Biochemist: This site mixes greasy side chains, exposed backbone and charged groups. How does a binder cover the grease without stranding polar atoms that water would otherwise satisfy? The target is 3-deoxy-D-manno-octulosonate 8-phosphate phosphatase KdsC from Endonucleobacter, or possibly one domain of it.

Target sequence: MTQNKINPEDIRLVIFDIDGVLTDGMLYYSEGGECMKSFNVKDGVGFDLLRNSGIEIAVITAKNSAALACRMKDLKVRHYFPGCRDKKVVFESLKEQLAITNEQVAYVGDDVLDLPVMKEVGLAVAPGDAHFLAQKYAHVITTAASGQGVAREVAELLVGARTDLEEAYDRLVVSVQ

Starting minibinder, 63 residues: MPEVEFEYARFRNGRFYLLFRAGNQRRLVSLSRERDGLSEEEALERIRRALREFIELVERARR

In silico complex, binder last:
Amino acid sequence: MTQNKINPEDIRLVIFDIDGVLTDGMLYYSEGGECMKSFNVKDGVGFDLLRNSGIEIAVITAKNSAALACRMKDLKVRHYFPGCRDKKVVFESLKEQLAITNEQVAYVGDDVLDLPVMKEVGLAVAPGDAHFLAQKYAHVITTAASGQGVAREVAELLVGARTDLEEAYDRLVVSVQ
Amino acid sequence: MPEVEFEYARFRNGRFYLLFRAGNQRRLVSLSRERDGLSEEEALERIRRALREFIELVERARR
Repeated sequence: MTQNKINPEDIRLVIFDIDGVLTDGMLYYSEGGECMKSFNVKDGVGFDLLRNSGIEIAVITAKNSAALACRMKDLKVRHYFPGCRDKKVVFESLKEQLAITNEQVAYVGDDVLDLPVMKEVGLAVAPGDAHFLAQKYAHVITTAASGQGVAREVAELLVGARTDLEEAYDRLVVSVQ
Repeated sequence: MPEVEFEYARFRNGRFYLLFRAGNQRRLVSLSRERDGLSEEEALERIRRALREFIELVERARR
């Protein structure tokens, strides 16, 4: 078999889409355009867990909004790529920058724009309510639906492959005090 | 019925990592009985459900 190895403990970078992953896919419009986004607090803890465990976090999204930028700042996301429809170009650039292989990357996506990357990563993940094609290429389908804690579920799966989760959470709590 | 087999079944840090394979498609199921509050029977049912869903998806992809 010439496929990538699937070893959750080898993941060094997790890439997230936003809408339909960290959000429930709802867009809130006014006459001025998209005016807000709704995010789940569980995923903030998930990002903290990943970061405190030495796993890099990136966000690649076709959307660009002030609400999104504020959330990414609050989450301390250093690899943030809004307004991007060609996600594979950014994915390849990140691998080069971090000196990692496909087998060390997890990608969380919900729809067809995610497929070029999902087909190549070591761990492709789709939310439980993702598009059929995203689920077809996913190695993991989360029990959480979009916007309902997907990133936290992914974080626990990855960190739990490397260390005891209660111990990881204990370290996280100490580090934020 | 597609031929499905485990590529691996691992227990690490109180969590199961079960990798199913059918041809070029693979599905990883991860769960923790303690962390997820699952009885043995509930854990087995989650695995059975994940496997059924994987088989259905593989069959749909081959049509």

Structural biologist: Every structure and outcome here is a computational prediction, with no assay behind it. Each candidate makes one substitution in the binder and is compared with the baseline, the best design so far.

Biochemist: Take R to E at position 26.

Structural biologist: R26, in the binder's third strand, lies against target Q3 and I6 and hydrogen-bonds to the N4 backbone. The substitution is predicted to destabilize the complex greatly. Glutamate keeps only I6, and binder N24 loses its bond to Q3. A shorter side chain that cannot donate hydrogen bonds probably holds the target's N-terminal segment poorly.

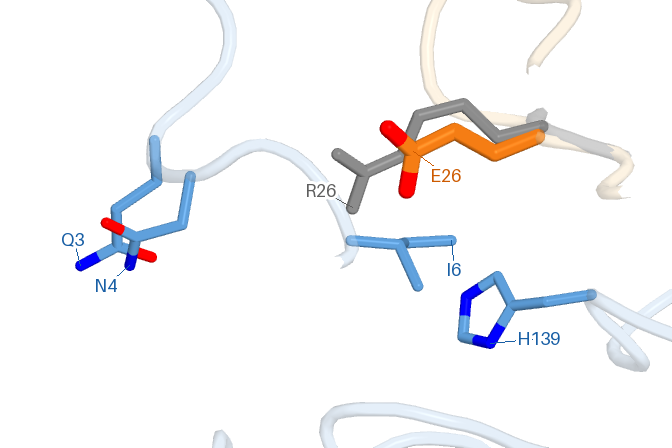
R to E at position 26 near target Q3, N4, I6 and H139, with the old side chain gray, the new one orange and target residues blue. Each close-up shows one of several predicted models, with close polar atoms joined by dashes; the text goes by what most predictions agree on, which may be fewer bonds.

Biochemist: What about E to Y at position 53?

Structural biologist: This helix residue has no consistent target partner. The modelled interface deteriorates. Tyrosine only grazes target K136, perhaps too little to repay replacing a soluble, helix-friendly glutamate.

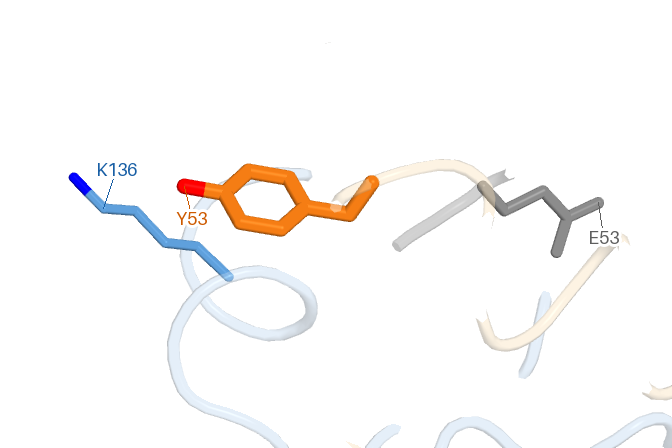
E to Y at position 53, with target K136.

Biochemist: And R to V at position 21?

Structural biologist: R21, in the second strand, also lacks a lasting target contact. Valine is expected to reduce affinity sharply. It makes none either, but binder N24 and R26 lose their bonds to target Q3 and N4, and binder L57 leaves Q135. The effect looks indirect, perhaps through support of neighboring side chains.

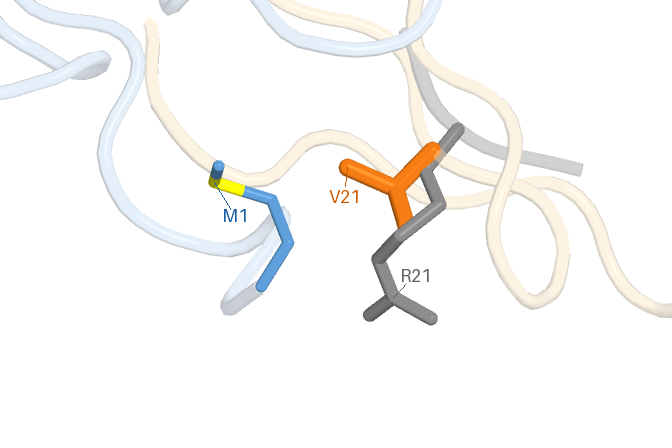
R to V at position 21, with target M1.

Biochemist: How does S to L at position 30 fare?

Structural biologist: S30, in the third strand, rests against target L157. The modelled interface deteriorates severely. The variant has no reliable placement on the target, so I can only infer that leucine is too bulky here.

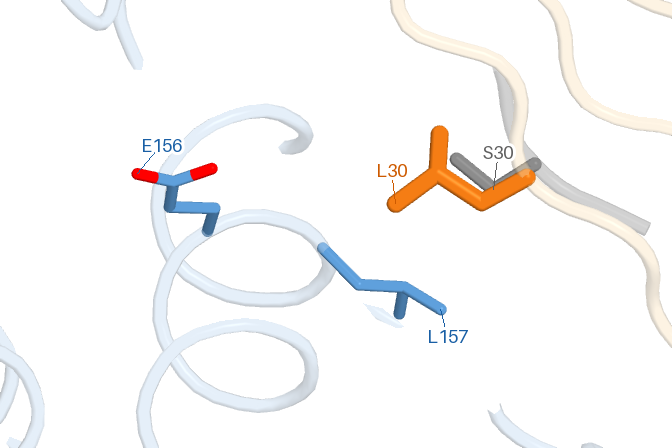
S to L at position 30, overlaid on the baseline pose, with target E156 and L157.

Biochemist: Suppose we make R to Q at position 26.

Structural biologist: That replaces the arginine touching target Q3, N4 and I6. Glutamine is expected to reduce affinity, though less than glutamate. It preserves the N4 bond and I6 contact, and binder Y8 picks up target K5, but the Q3 contacts go, as does binder R60's contact with F132. A neutral donor seems to replace arginine only partly.

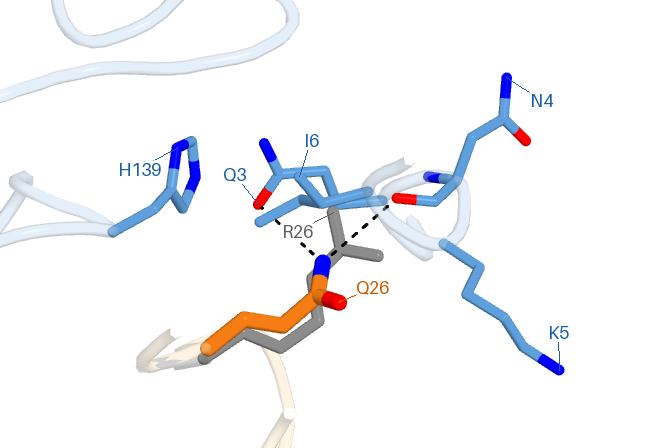
R to Q at position 26, with target Q3, N4, K5, I6 and H139.

Biochemist: What happens with Y to D at position 17?

Structural biologist: Y17, in the second strand, nestles against target P8, L157 and A161 and hydrogen-bonds to backbone at L157, G160 and A161. Aspartate is predicted to destabilize the complex strongly. It holds none of these, and binder N13 shifts while S30 loses target L157. A short, charged group presumably can neither cover the nonpolar patch nor reach the backbone.

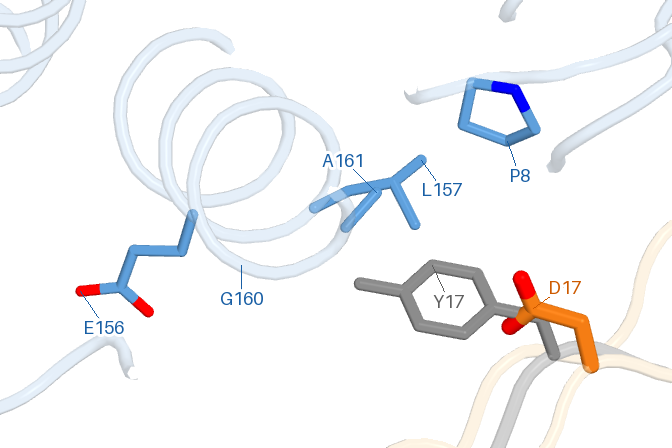
Y to D at position 17, with target P8, E156, L157, G160 and A161.

Biochemist: And L to K at position 28?

Structural biologist: L28 contacts target P8 and V140, while its backbone pairs with that of H139. Lysine is expected to reduce affinity drastically. No trustworthy bound arrangement emerges; the likely cost is burying a charge among nonpolar groups.

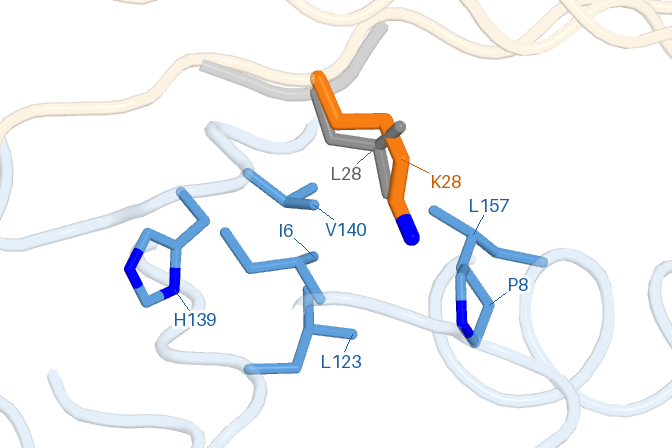
L to K at position 28, overlaid on the baseline pose, with target I6, P8, L123, H139, V140 and L157.

Biochemist: Consider R to N at position 10.

Structural biologist: R10, in the first strand, hydrogen-bonds to target N7 and forms a salt bridge with E9. The modelled interface deteriorates. Asparagine engages neither, probably for want of reach and charge.

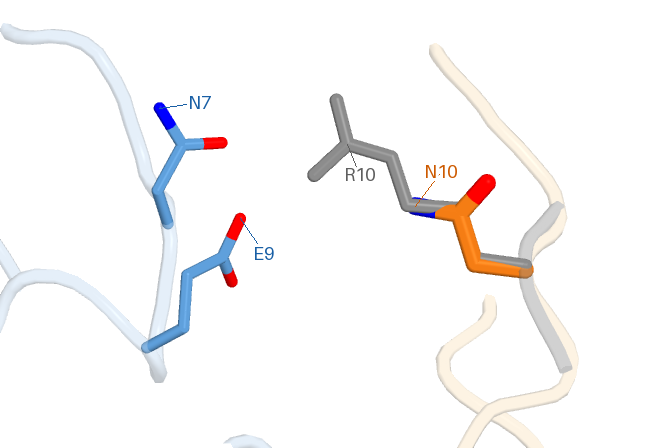
R to N at position 10, with target N7 and E9.

Biochemist: What of R to K at position 27?

Structural biologist: R27, in the third strand, bonds to the backbone of target Q135 and A138 and leans on I141. Lysine is predicted to destabilize the complex. It keeps those partners and adds K136 and H139, but binder helix residues L57, R60 and A61 lose contact with Q135, F132 and K136, respectively. Its local gains may come at the expense of seating the helix.

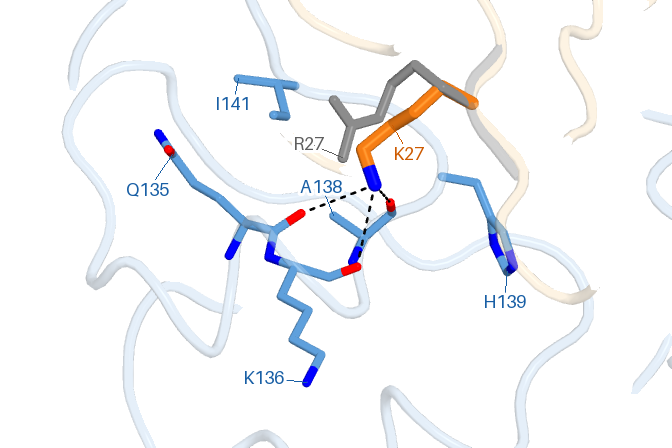
R to K at position 27, with target Q135, K136, A138, H139 and I141.

Biochemist: How about R to Y at position 35?

Structural biologist: R35, in a loop, forms a salt bridge with target E156 but sits near the positive R152. Here the modelled interface improves, and this candidate becomes the baseline. Tyrosine lies against target L165 and bonds to the E166 backbone, while binder R27 gains a bond to the H139 backbone. Less repulsion and new packing plausibly outweigh the lost salt bridge.

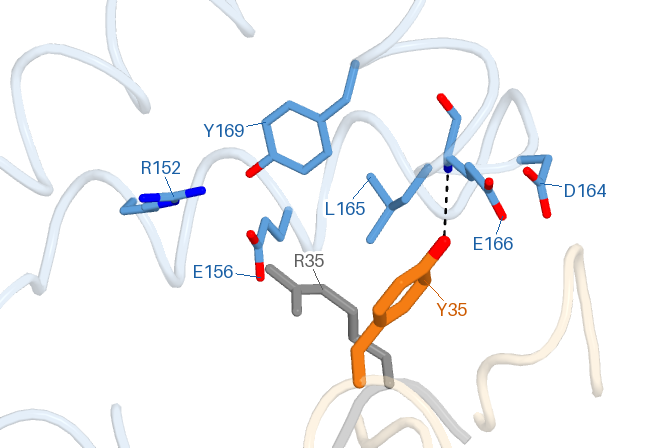
R to Y at position 35, with target R152, E156, D164, L165, E166 and Y169.

Biochemist: And N to F at position 13?

Structural biologist: This loop asparagine bonds to the target's G160 backbone and touches T163 and D164. Predicted affinity is essentially unchanged, so the baseline stays. Phenylalanine spreads along target A161 through D164, and binder R21 gains a bond to Q3, apparently offsetting the lost hydrogen bond.

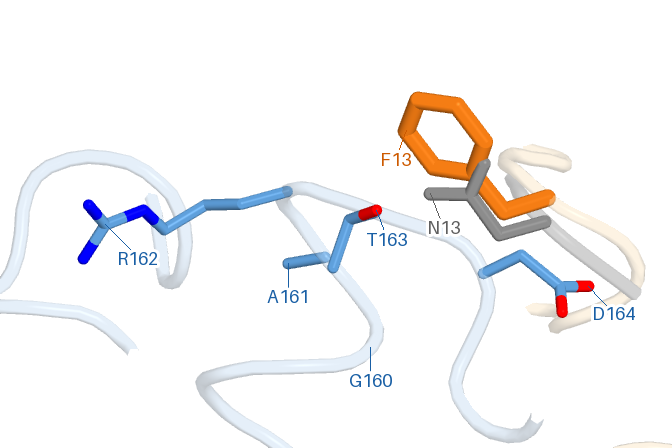
N to F at position 13, with target G160, A161, R162, T163 and D164.

Biochemist: What does L to Y at position 19 do?

Structural biologist: L19, in the second strand, sits against target I6. Tyrosine is predicted to destabilize the complex substantially. It still touches I6 and bonds to its backbone, but binder Y8 loses its own bond there. The larger ring may displace its neighbor.

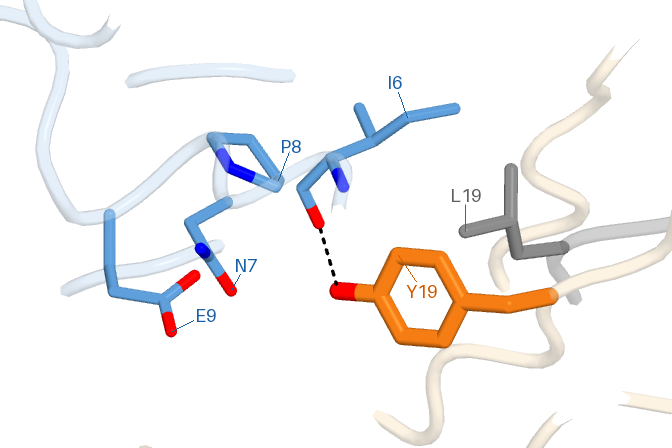
L to Y at position 19, with target I6, N7, P8 and E9.

Biochemist: Take Y to W at position 17.

Structural biologist: In this baseline, Y17 covers target P8, L157 and A161 and bonds to backbone at the latter two. The modelled interface deteriorates badly, leaving no dependable pose. Together with aspartate, this suggests that the site needs tyrosine's particular size and hydroxyl.

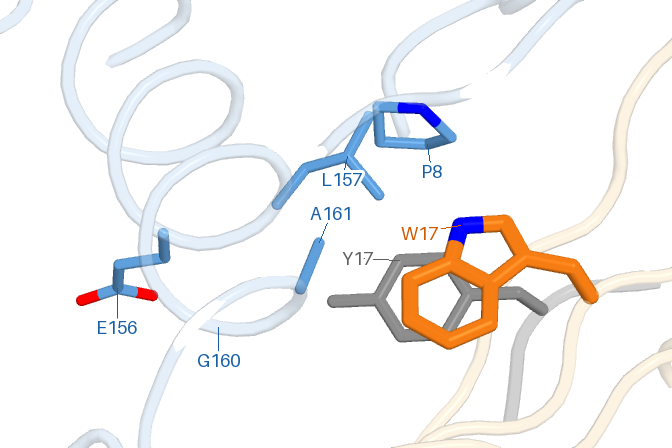
Y to W at position 17, with target P8, E156, L157, G160 and A161.

Biochemist: What about R to E at position 26, now with Y35 present?

Structural biologist: R26 still touches target Q3 and I6 and bonds to N4. Again, glutamate is expected to reduce affinity greatly. Only I6 remains, and binder R27 loses its H139 bond. The altered loop apparently cannot compensate.

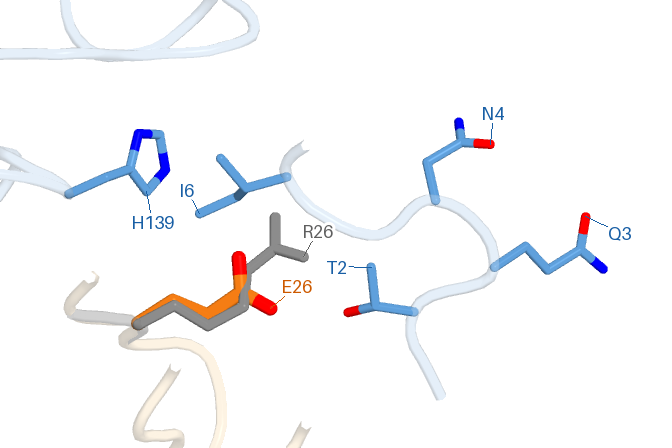
R to E at position 26, with target T2, Q3, N4, I6 and H139.

Biochemist: And E to K at position 34?

Structural biologist: E34, in the loop beside Y35, sits near another negative charge, target E166. Lysine is expected to enhance affinity, and it joins Y35 in the baseline. It forms a salt bridge with E166, while binder Y35 gains a bond to D164 and binder R15 meets L157. Turning repulsion into attraction is the likely reason.

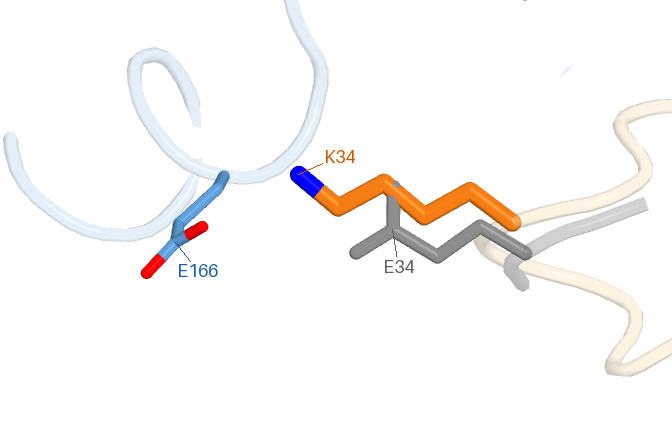
E to K at position 34, with target E166.

Biochemist: How does N to R at position 13 fare?

Structural biologist: N13 still bonds to target G160 and touches T163 and D164. Arginine is predicted to destabilize the complex markedly, so it is dropped. It bonds to the A161 backbone instead and lies along R162, T163 and D164. Phenylalanine gives up the G160 bond without penalty, so positive charge near target R162 may be responsible, though the contacts don't settle it.

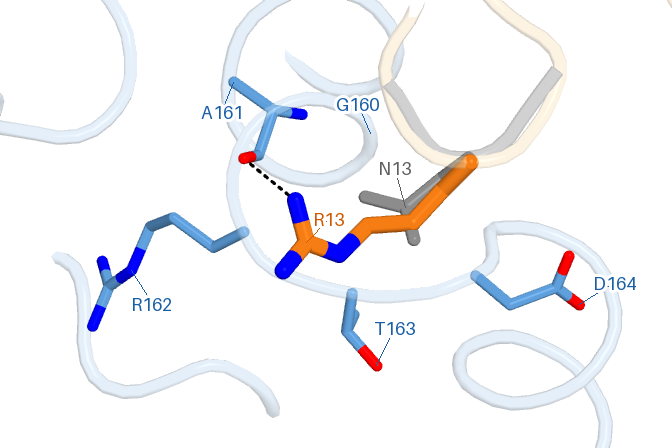
N to R at position 13, with target G160, A161, R162, T163 and D164.

Biochemist: Which design comes out best overall?

Structural biologist: The one combining R to Y at position 35 with E to K at position 34. Its modelled interface is confidently placed and greatly improved over the start.

Final sequence: MPEVEFEYARFRNGRFYLLFRAGNQRRLVSLSRKYDGLSEEEALERIRRALREFIELVERARR

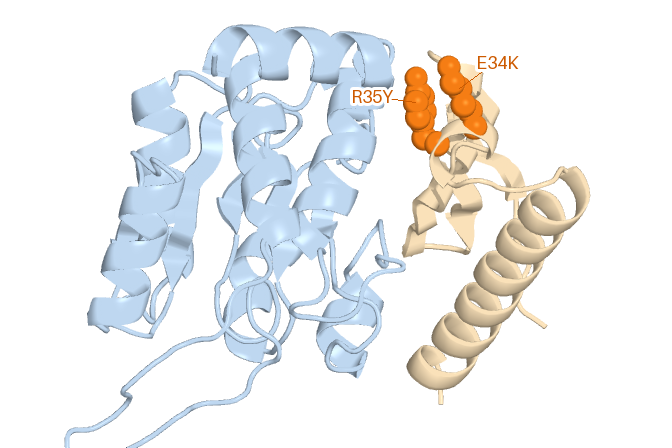
The whole final complex, with the target pale blue, the binder pale orange and side chains that differ from the start as orange spheres.

Biochemist: So what does this target want from a binder?

Structural biologist: The predictions favor a closely fitted nonpolar center: binder Y17 against target P8, L157 and A161, L28 against P8 and V140, L19 against I6, and a small residue at 30. Around it, they favor binder arginines at 10 for target E9, at 26 for the N-terminal segment and at 27 for backbone around A138. The binder loop does best with lysine at 34 facing target E166 and tyrosine at 35 against L165, while position 13 accepts asparagine or phenylalanine but not arginine.

They disfavor extra bulk or charge in the center, like charges facing each other, and assuming that residues without target contacts, such as binder R21 and E53, are free to change.